# Nanobody substitutions against a Bacillota thioredoxin-like protein

The target is a thioredoxin-like fold domain-containing protein from Bacillota.

Target sequence: MTVQLVEMKNPCQSCIIVSDLMISLFEKIKPEYPDVDFIITIIEKPEEIRKIQGLEVEIFPAVLINDEQITCGNILHRRQLKSYIDIRR

Starting nanobody, numbered sequentially along the chain: QVQLVESGGGSVQAGGSLRLSCAASGVTLDNYILGWFRQAPGKQREFVAAILDDDDVTYYADSVKGRFTITRDNAKNTMYLQMDSLKPEDTAVYYCNAIKAIEGQPPEDYWGQGTQVTVSS

The two are predicted to dock like this:
């Protein structure tokens, strides 16, 4: 099972904060799910977008679970992210 | 519309402490990321601290780690920044910030008016 966070490098200042908080959330939740592969992907160049399997809406931050896009641009709270993972385990 | 009002700024000697508050009106903050930024004279606005929801997921700029603590109290619709071991380089206008992330849209942010913090040697 994979849970992937996809973010753009060097977004707006507020977007940097959103990005850093989502990374922090992933790191905090990771110990609770030792059997889940958490992936953080930072896109530096636009051509890298098409390499991301399952990314359908190019609005960031984006969360994908098993290559299925769950969110686009919205922030997941800890309980929401855990619920998405738990339903799919 | 979100309205954010900072308070608690002032002057303090190096090594001292201040507690900033950011009170929201017009909406509840439970769906917002809350943060603090600061701007020193002649410098760009810089990130200080942020807190995601009630889960205690926090992030701090390296320059303030271990000295500043961000907290939120959703019942009072207020965010706090506890600033300890203050240094002259912490002198700046401090802004509270609320970020609403709407699915399918880029994040939208809101800013307070700022409160002055001055740390003298």
């Amino acid at each position: 099972m994979t849970v992937q966070l996809v973010e753009m490098k060097n977004p707006c200042q507020s977007c940097i904060i959103v990005s850093d908080l989502m990374i922090s959330l992933f790191e905090k939740i990771k110990p609770e799910y030792p059997d889940v592969d958490f992936i953080i992907t930072i896109i530096e160049k636009p051509e890298e977008i098409r390499k991301i399997q399952g990314l359908e809406v190019e609005i960031f931050p984006a969360v994908l679970i098993n290559d299925e896009q769950i969110t686009c641009g919205n922030i997941l709270h800890r309980r929401q992210l855990k619920s998405y993972i738990d339903i799919r385990r | 519309q979100v309205q954010l009002v900072e308070s608690g700024g002032g002057s303090v000697q190096a090594g001292g402490s201040l507690r900033l508050s950011c009170a929201a009106s017009g909406v509840t903050l439970d769906n917002y990321i809350l943060g603090w930024f600061r701007q020193a004279p002649g410098k760009q606005r810089e990130f200080v601290a942020a807190i995601l929801d009630d889960d205690d997921v926090t992030y701090y700029a390296d320059s303030v780690k271990g000295r500043f603590t961000i907290t939120r109290d959703n019942a009072k619709n207020t965010m706090y920044l506890q600033m300890d071991s203050l240094k002259p380089e912490d002198t700046a206008v401090y802004y509270c910030n609320a970020i609403k992330a709407i699915e399918g849209q880029p994040p939208e942010d809101y800013w307070g008016q700022g409160t002055q913090v001055t740390v003298s040697s």

Every effect reported here rests on a computed assessment of a predicted structure, and none is measured.

## Tyrosine in place of Asp55

The first variant puts tyrosine in place of Asp55 in the binder's CDR2. The starting nanobody has no reliable placement on the target, so the aspartate has no contacts to assign. The substitution is predicted to be tolerated, without benefit. The placement remains uncertain, and the starting sequence stays as the working design.

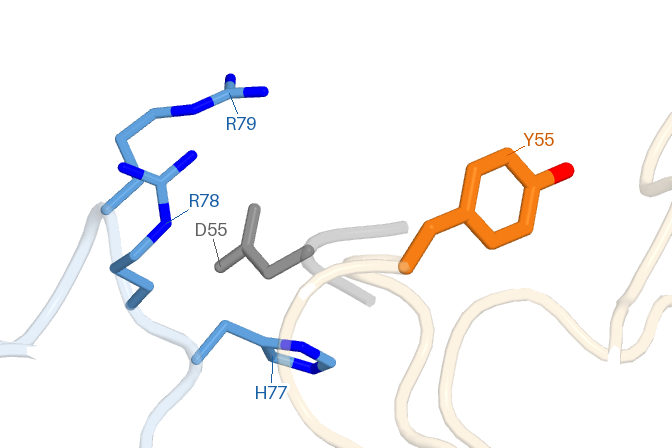
Tyrosine (new, orange) in place of Asp55 (old, gray), with target residues His77, Arg78 and Arg79 in blue. Each close-up shows one of several predicted models, with close polar atoms joined by dashes; some don't hold up in repeat predictions, and the text doesn't count them.

## Glutamate in place of Asp109

Glutamate in place of Asp109 lengthens an acidic CDR3 side chain whose partners are unknown. This is predicted to be damaging, and aspartate stays. With neither complex modelled reliably, contacts cannot explain the loss.

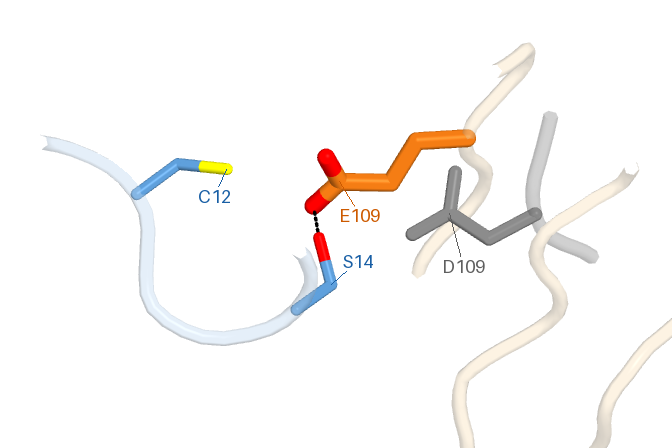
Glutamate in place of Asp109, with target Cys12 and Ser14.

## Lysine in place of Asp56

Lysine in place of Asp56 reverses a charge in CDR2, again at a residue with no assignable contacts. The predicted effect is neutral. The nanobody still has no settled position, and the working design keeps aspartate.

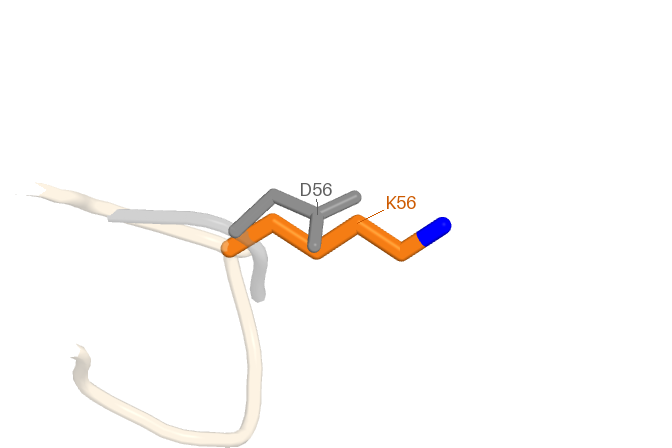
Lysine in place of Asp56, with the earlier binder laid onto the new pose and no target residue near enough to draw.

## Glycine in place of Ala50

Glycine in place of Ala50 removes a CDR2 methyl group with no known target partner. The variant is predicted to be tolerated but offers no gain, so it is set aside. How the two proteins meet remains unresolved.

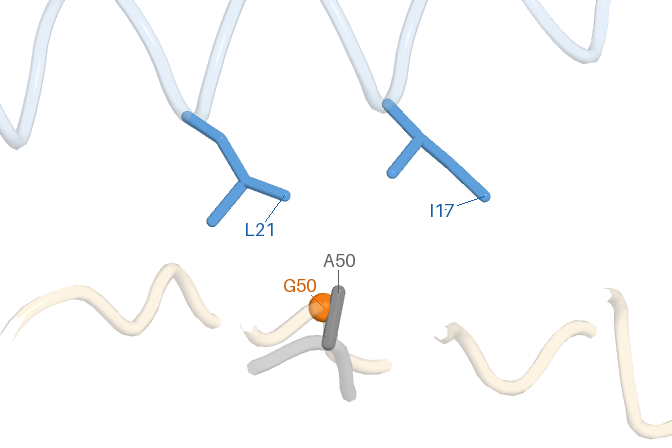
Glycine in place of Ala50, with target Ile17 and Leu21.

## Leucine in place of Tyr59

Leucine in place of Tyr59 exchanges a CDR2 aromatic ring, whose contacts are undefined, for a smaller aliphatic side chain. This is predicted to be strongly advantageous, and the variant becomes the working design.

The nanobody now takes a definite position, with its Leu59 against Ile17, Asp20 and Leu21 on one face of a target helix. Leucine probably fits this largely nonpolar surface better than the longer, flat, hydroxyl-tipped tyrosine does.

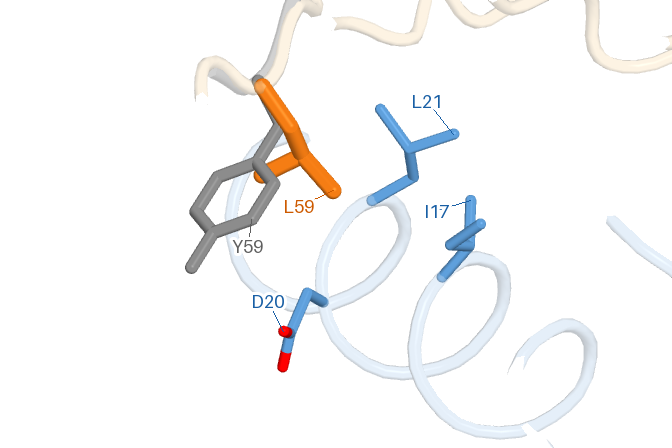
Leucine in place of Tyr59, with target Ile17, Asp20 and Leu21.

## Serine in place of Pro107

In CDR3, Pro107 rests against target Cys15. Serine in its place is predicted to be damaging, so proline stays.

The serine makes no consistent target contact. Binder Pro106 now meets target Ser14 and Cys15, but the hydrogen bond from binder Asp53 to target His77 is among the contacts lost. The proline ring may both supply a nonpolar surface and hold the loop in shape.

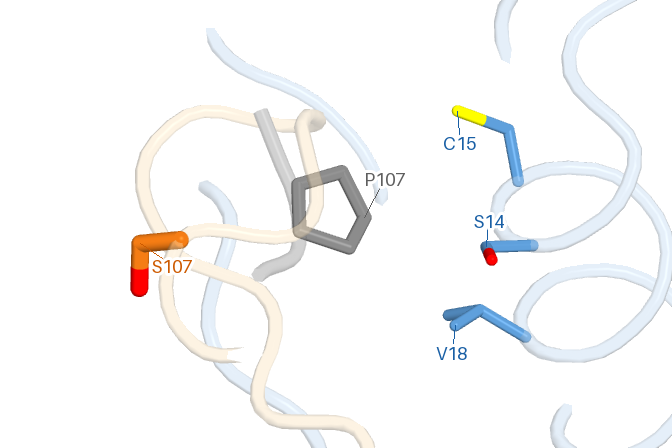
Serine in place of Pro107, with target Ser14, Cys15 and Val18.

## Proline in place of Glu103

This variant has proline in place of Glu103, a CDR3 residue that lies against target Cys72. The substitution is predicted to be advantageous and joins Leu59 in the working design.

Pro103 sits on Gly73 in a target loop, and binder Asp56 gains a salt bridge to target Lys28. Glycine leaves its backbone exposed, which may suit a compact ring. Proline could also help by restricting the motion of CDR3.

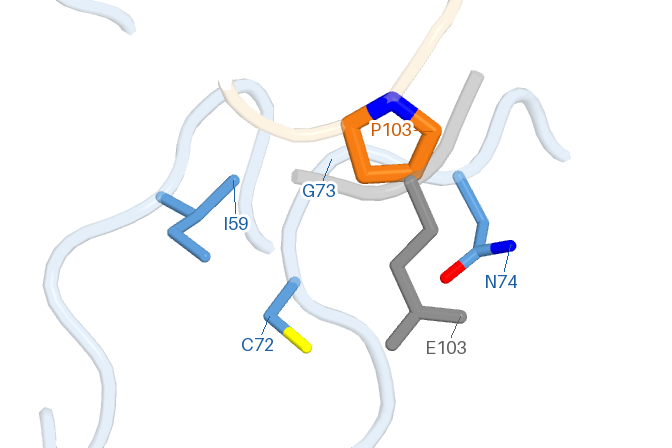
Proline in place of Glu103, with target Ile59, Cys72, Gly73 and Asn74.

## Glycine in place of Ile33

Ile33 in CDR1 packs against target Val18 and Leu21, and glycine in its place removes the side chain entirely. The predicted effect is severely damaging, and isoleucine is retained.

Gly33 only grazes target Leu21 and Ile75. Binder Leu52 and Ile99 pick up contacts with target Leu21 and Val18, respectively, but these apparently cannot make up for a gap in the hydrophobic interface.

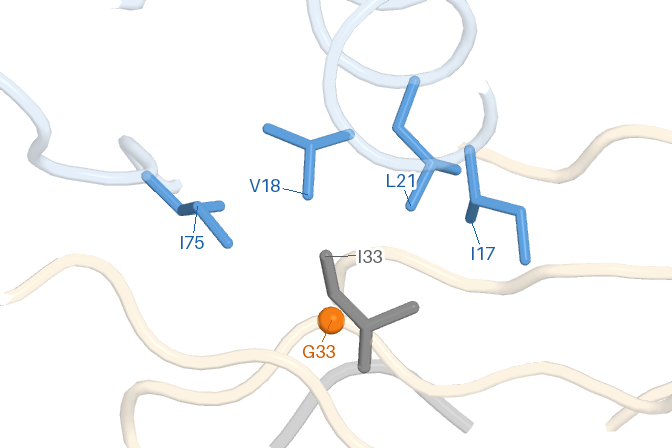
Glycine in place of Ile33, with target Ile17, Val18, Leu21 and Ile75.

## Glutamate in place of Leu59

Glutamate in place of Leu59 puts a charge where the binder covers target Ile17, Asp20 and Leu21. It is predicted to be tolerated, with no advantage, and leucine stays.

Glu59 still touches Asp20 and Leu21, but leaves Ile17 and brings its negative charge close to that of Asp20. New contacts elsewhere, including a salt bridge from binder Asp55 to target Arg78, may offset that cost. The position does not appear to demand a strictly hydrophobic residue.

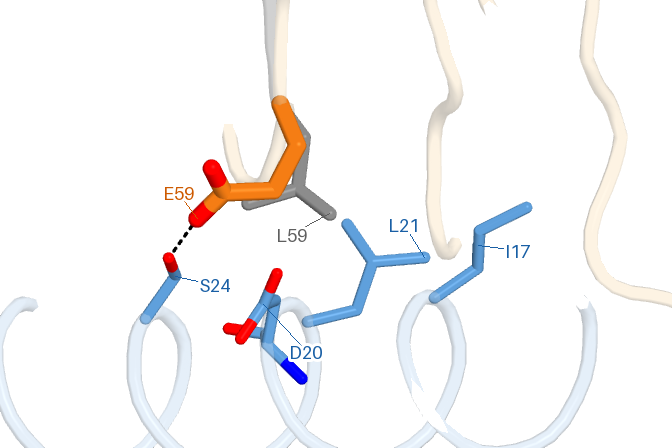
Glutamate in place of Leu59, with target Ile17, Asp20, Leu21 and Ser24.

## Glutamine in place of Pro103

Glutamine in place of Pro103 trades the ring on target Gly73 for a flexible polar side chain. Predicted to be damaging, the variant is dropped.

Gln103 touches target Cys72 and Asn74 instead, and binder Asp56 loses its salt bridge to target Lys28. Like the original glutamate, glutamine reaches the target but probably lacks proline's hold on the loop's shape.

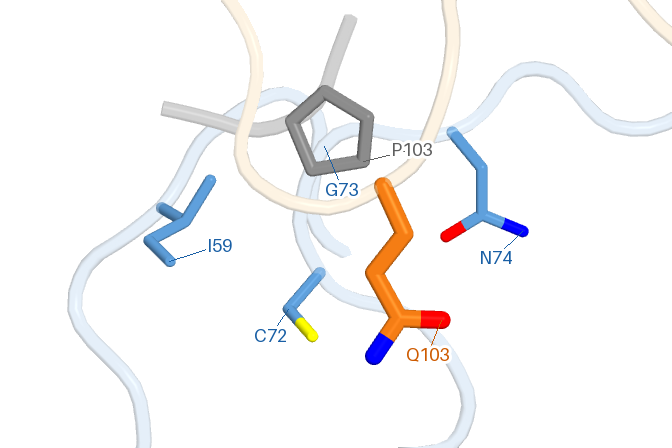
Glutamine in place of Pro103, with target Ile59, Cys72, Gly73 and Asn74.

## Serine in place of Ile33

Serine in place of Ile33 offers a small polar side chain where the binder meets target Val18 and Leu21. This is predicted to be highly damaging, and the working design is unchanged.

Ser33 makes only glancing contact with target Leu21 and Ile75, and binder Pro103 leaves target Gly73. Since serine fares as poorly as glycine, missing hydrophobic bulk is a likelier cause than glycine's backbone flexibility.

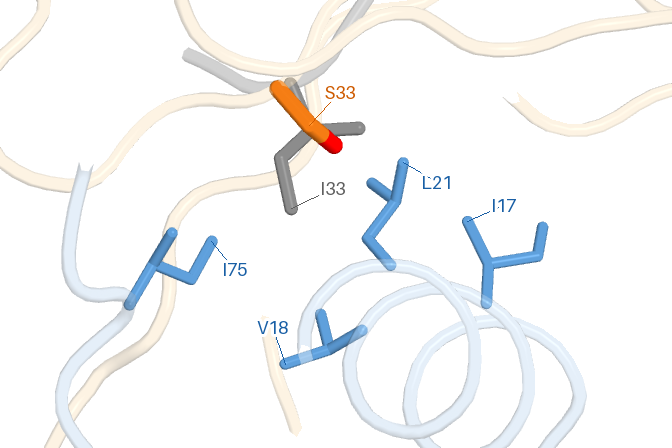
Serine in place of Ile33, with target Ile17, Val18, Leu21 and Ile75.

## Lysine in place of Asp56, alongside Leu59 and Pro103

In the working design, Asp56 now forms salt bridges with target Lys28 and Arg78. Lysine in its place is again predicted to be neutral and is not adopted.

Lys56 forms neither bridge and lies against Arg78 despite their like charges, while binder Ile33 gains contact with target Ile75. The bridges seem to contribute little, as is common for charge pairs that water can reach.

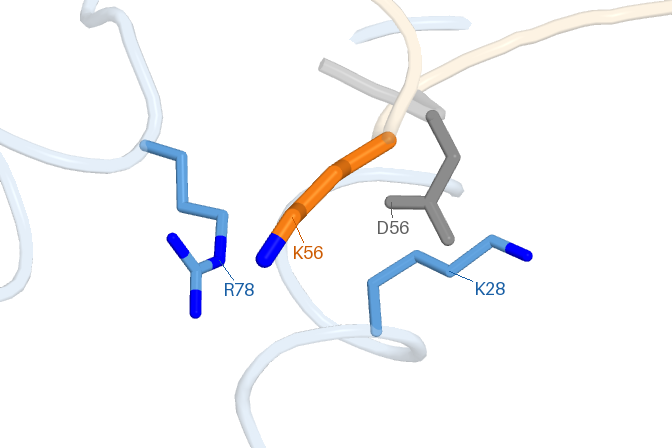
Lysine in place of Asp56, with target Lys28 and Arg78.

## Tryptophan in place of Val57

The binder's Val57, in CDR2, sits against target Ser24 and Leu25. Tryptophan in its place is predicted to be severely damaging, so valine remains.

The indole contacts target Leu21 and Leu25, but neighboring binder residues lose their partners: Leu52 leaves Leu25, Asp56 leaves Lys28, and Thr58 loses its backbone hydrogen bond to Ser24. The large ring probably pries CDR2 away from its fit along the helix.

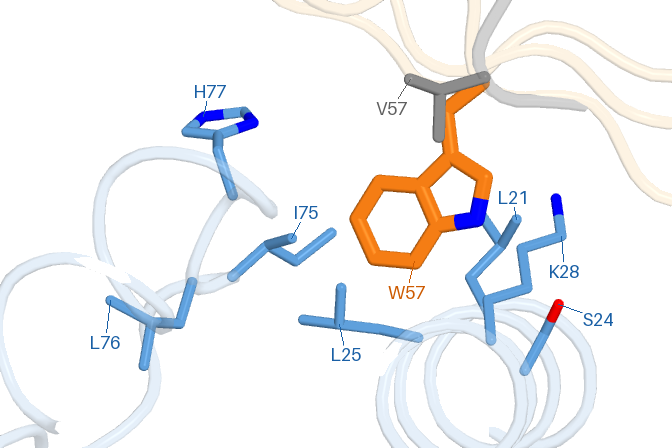
Tryptophan in place of Val57, with the earlier binder laid onto the new pose and target residues including Leu21, Ser24, Leu25 and Lys28.

## Tryptophan in place of Pro103

Tryptophan in place of Pro103 brings a large aromatic group to the position that touches target Gly73. The substitution is predicted to be damaging and is not kept.

Trp103 rests on target Cys72, while binder Asp56 and Thr58 lose their polar links to target Lys28 and Ser24. Acidic, polar and aromatic residues all trail proline here, which suggests that its compact, constrained shape is what matters.

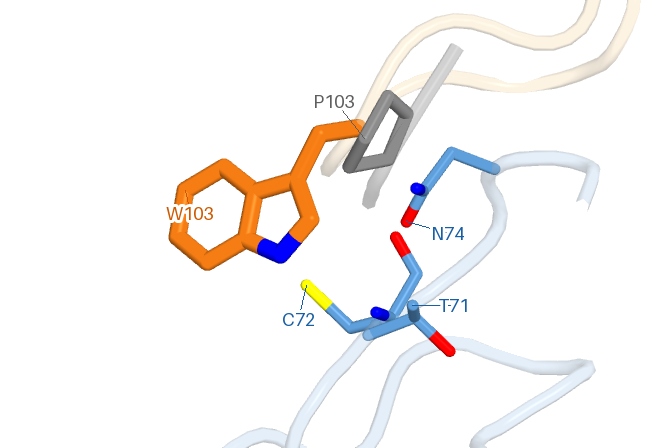
Tryptophan in place of Pro103, with the earlier binder laid onto the new pose and target Thr71, Cys72 and Asn74.

## Methionine in place of Pro107

Binder Pro107 touches both Ser14 and Cys15 of the target in the working design. Putting methionine in its place has a damaging predicted effect, and proline is retained.

Met107 keeps both contacts and also reaches target Val18, yet binder Pro103 comes off target Gly73. Extra nonpolar contact does not seem to replace what proline does for the geometry of CDR3.

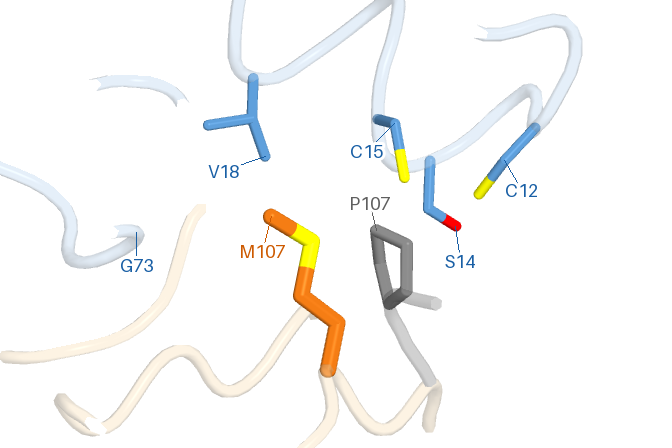
Methionine in place of Pro107, with target Cys12, Ser14, Cys15, Val18 and Gly73.

## Methionine in place of Gly104

Gly104 in CDR3 only brushes target Ile59. Methionine in its place is predicted to be damaging, so glycine stays.

Met104 packs against the target's Val57, Ile59 and Cys72 and makes a backbone-to-backbone hydrogen bond with Cys72. These gains do not explain the outcome. Binder Pro103 shifts from target Gly73 to Asn74, however, so the loop's preferred shape may depend on glycine's backbone freedom.

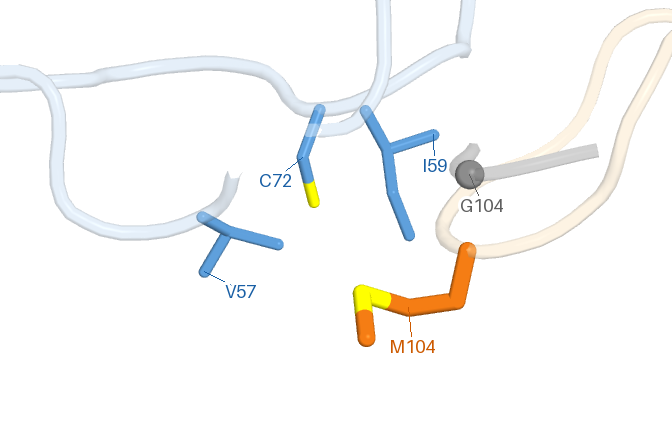
Methionine in place of Gly104, with the earlier binder laid onto the new pose and target Val57, Ile59 and Cys72.

## Valine in place of Ala101

Valine in place of Ala101 enlarges a CDR3 side chain that touches target Ile75. The variant is predicted to be advantageous and becomes the working design.

Val101 keeps Ile75 and also reaches target Val18, probably filling a hydrophobic space between the target's helix and loop. Binder Ile33 gains Ile75 too, and target His77 acquires a backbone hydrogen bond from binder Leu29 and packing from binder Leu52. The salt bridge from binder Asp56 to target Lys28 disappears, another sign that it is dispensable.

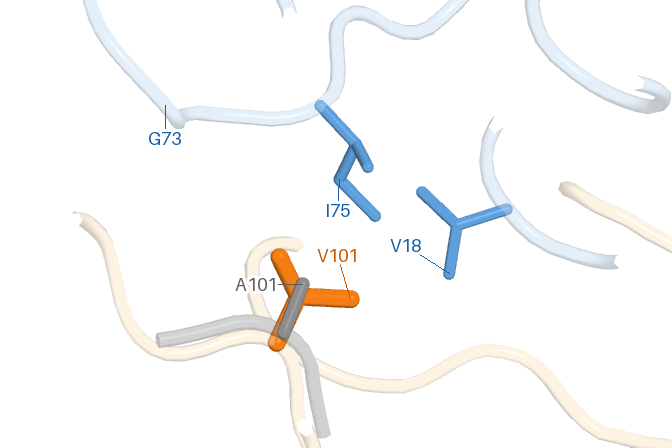
Valine in place of Ala101, with target Val18, Gly73 and Ile75.

## Valine in place of Ile99

Ile99 in CDR3 lies against target Ser14 and Ile17, and valine in its place is shorter by one carbon. The trim is predicted to be damaging and is not carried forward.

Val99 scarcely reaches target Ser14 and Val18, and binder Leu29 and Leu52 lose their links to target His77. Isoleucine's extra length appears to help seat the binder on the helix.

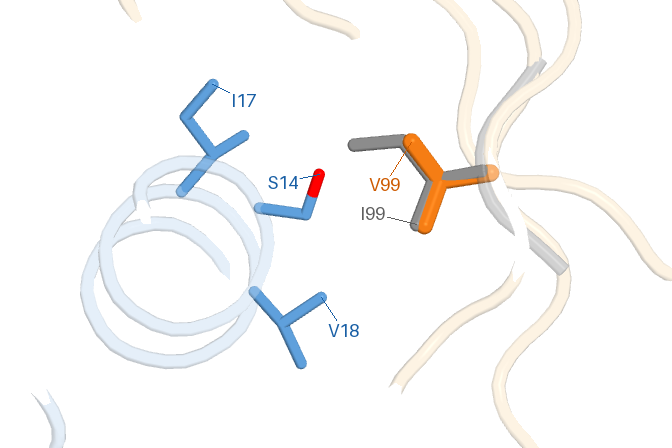
Valine in place of Ile99, with target Ser14, Ile17 and Val18.

## Glutamine in place of Pro107

Glutamine in place of Pro107 removes the ring that rests on target Ser14 and Cys15. It is predicted to be damaging, and the working design keeps proline.

Gln107 finds no lasting partner. Hydrogen bonds from binder Asp109 to target Ser14 and from binder Leu29 to target His77 are lost, and binder Leu59 leaves target Ile17. Together with serine and methionine, this points to a structural role for proline.

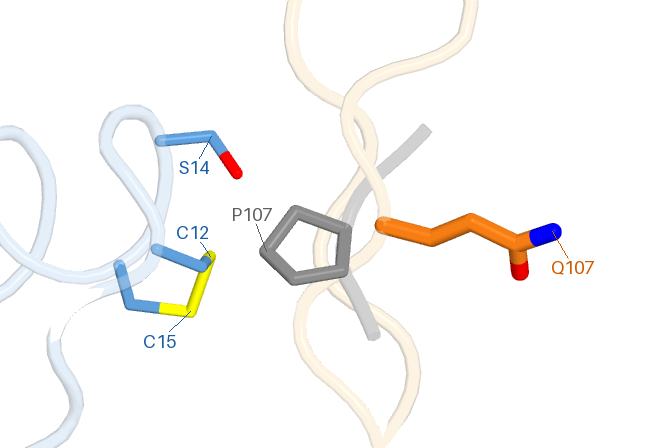
Glutamine in place of Pro107, with target Cys12, Ser14 and Cys15.

## The resulting design

The best design carries leucine in place of Tyr59, valine in place of Ala101 and proline in place of Glu103. The combination is predicted to be strongly advantageous over the start, and its interface is modelled with confidence.

Final sequence: QVQLVESGGGSVQAGGSLRLSCAASGVTLDNYILGWFRQAPGKQREFVAAILDDDDVTLYADSVKGRFTITRDNAKNTMYLQMDSLKPEDTAVYYCNAIKVIPGQPPEDYWGQGTQVTVSS

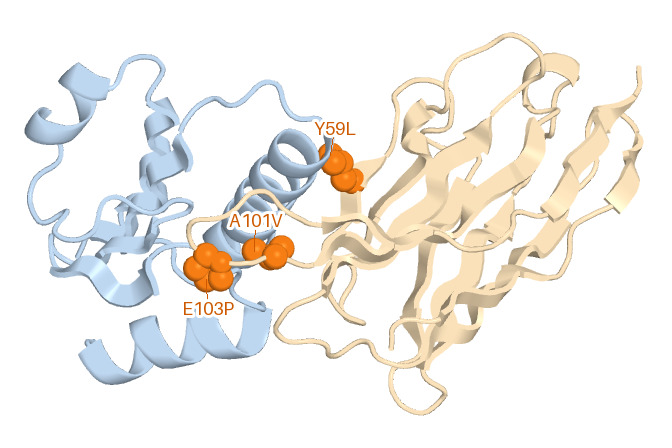
The whole final complex, with the target in pale blue, the binder in pale orange and side chains that differ from the start as orange spheres.

## What this target wants from a binder

The predictions favor medium-sized aliphatic side chains over the target's Ile17, Val18, Leu21, Leu25 and Ile75. On the binder, these are Ile33, Val57, Leu59, Ile99 and Val101. Fit appears to matter as much as hydrophobicity: valine is preferred to alanine at 101, and position 59 does far better with leucine than tyrosine, though it tolerates glutamate. In CDR3, the predictions also favor Pro103 on target Gly73, glycine at 104, and Pro107 on target Ser14 and Cys15.

Other binder residues make modelled contacts but are untested by substitution. Framework Phe37 and Phe47 cover target Ile17, Leu52 meets target Leu25 and His77, Leu29 and Asp53 hydrogen-bond to His77, and Thr58 to target Ser24. Binder Asp109 hydrogen-bonds to target Ser14 and is preferred to glutamate, although that comparison comes from the starting design.

The predictions argue most strongly against glycine or serine at binder position 33 and tryptophan at 57. They also disfavor shortening Ile99 or replacing Pro103, Gly104 or Pro107, even when the new side chain touches more of the target. Charge pairing from binder position 56 to target Lys28 and Arg78 appears to offer little.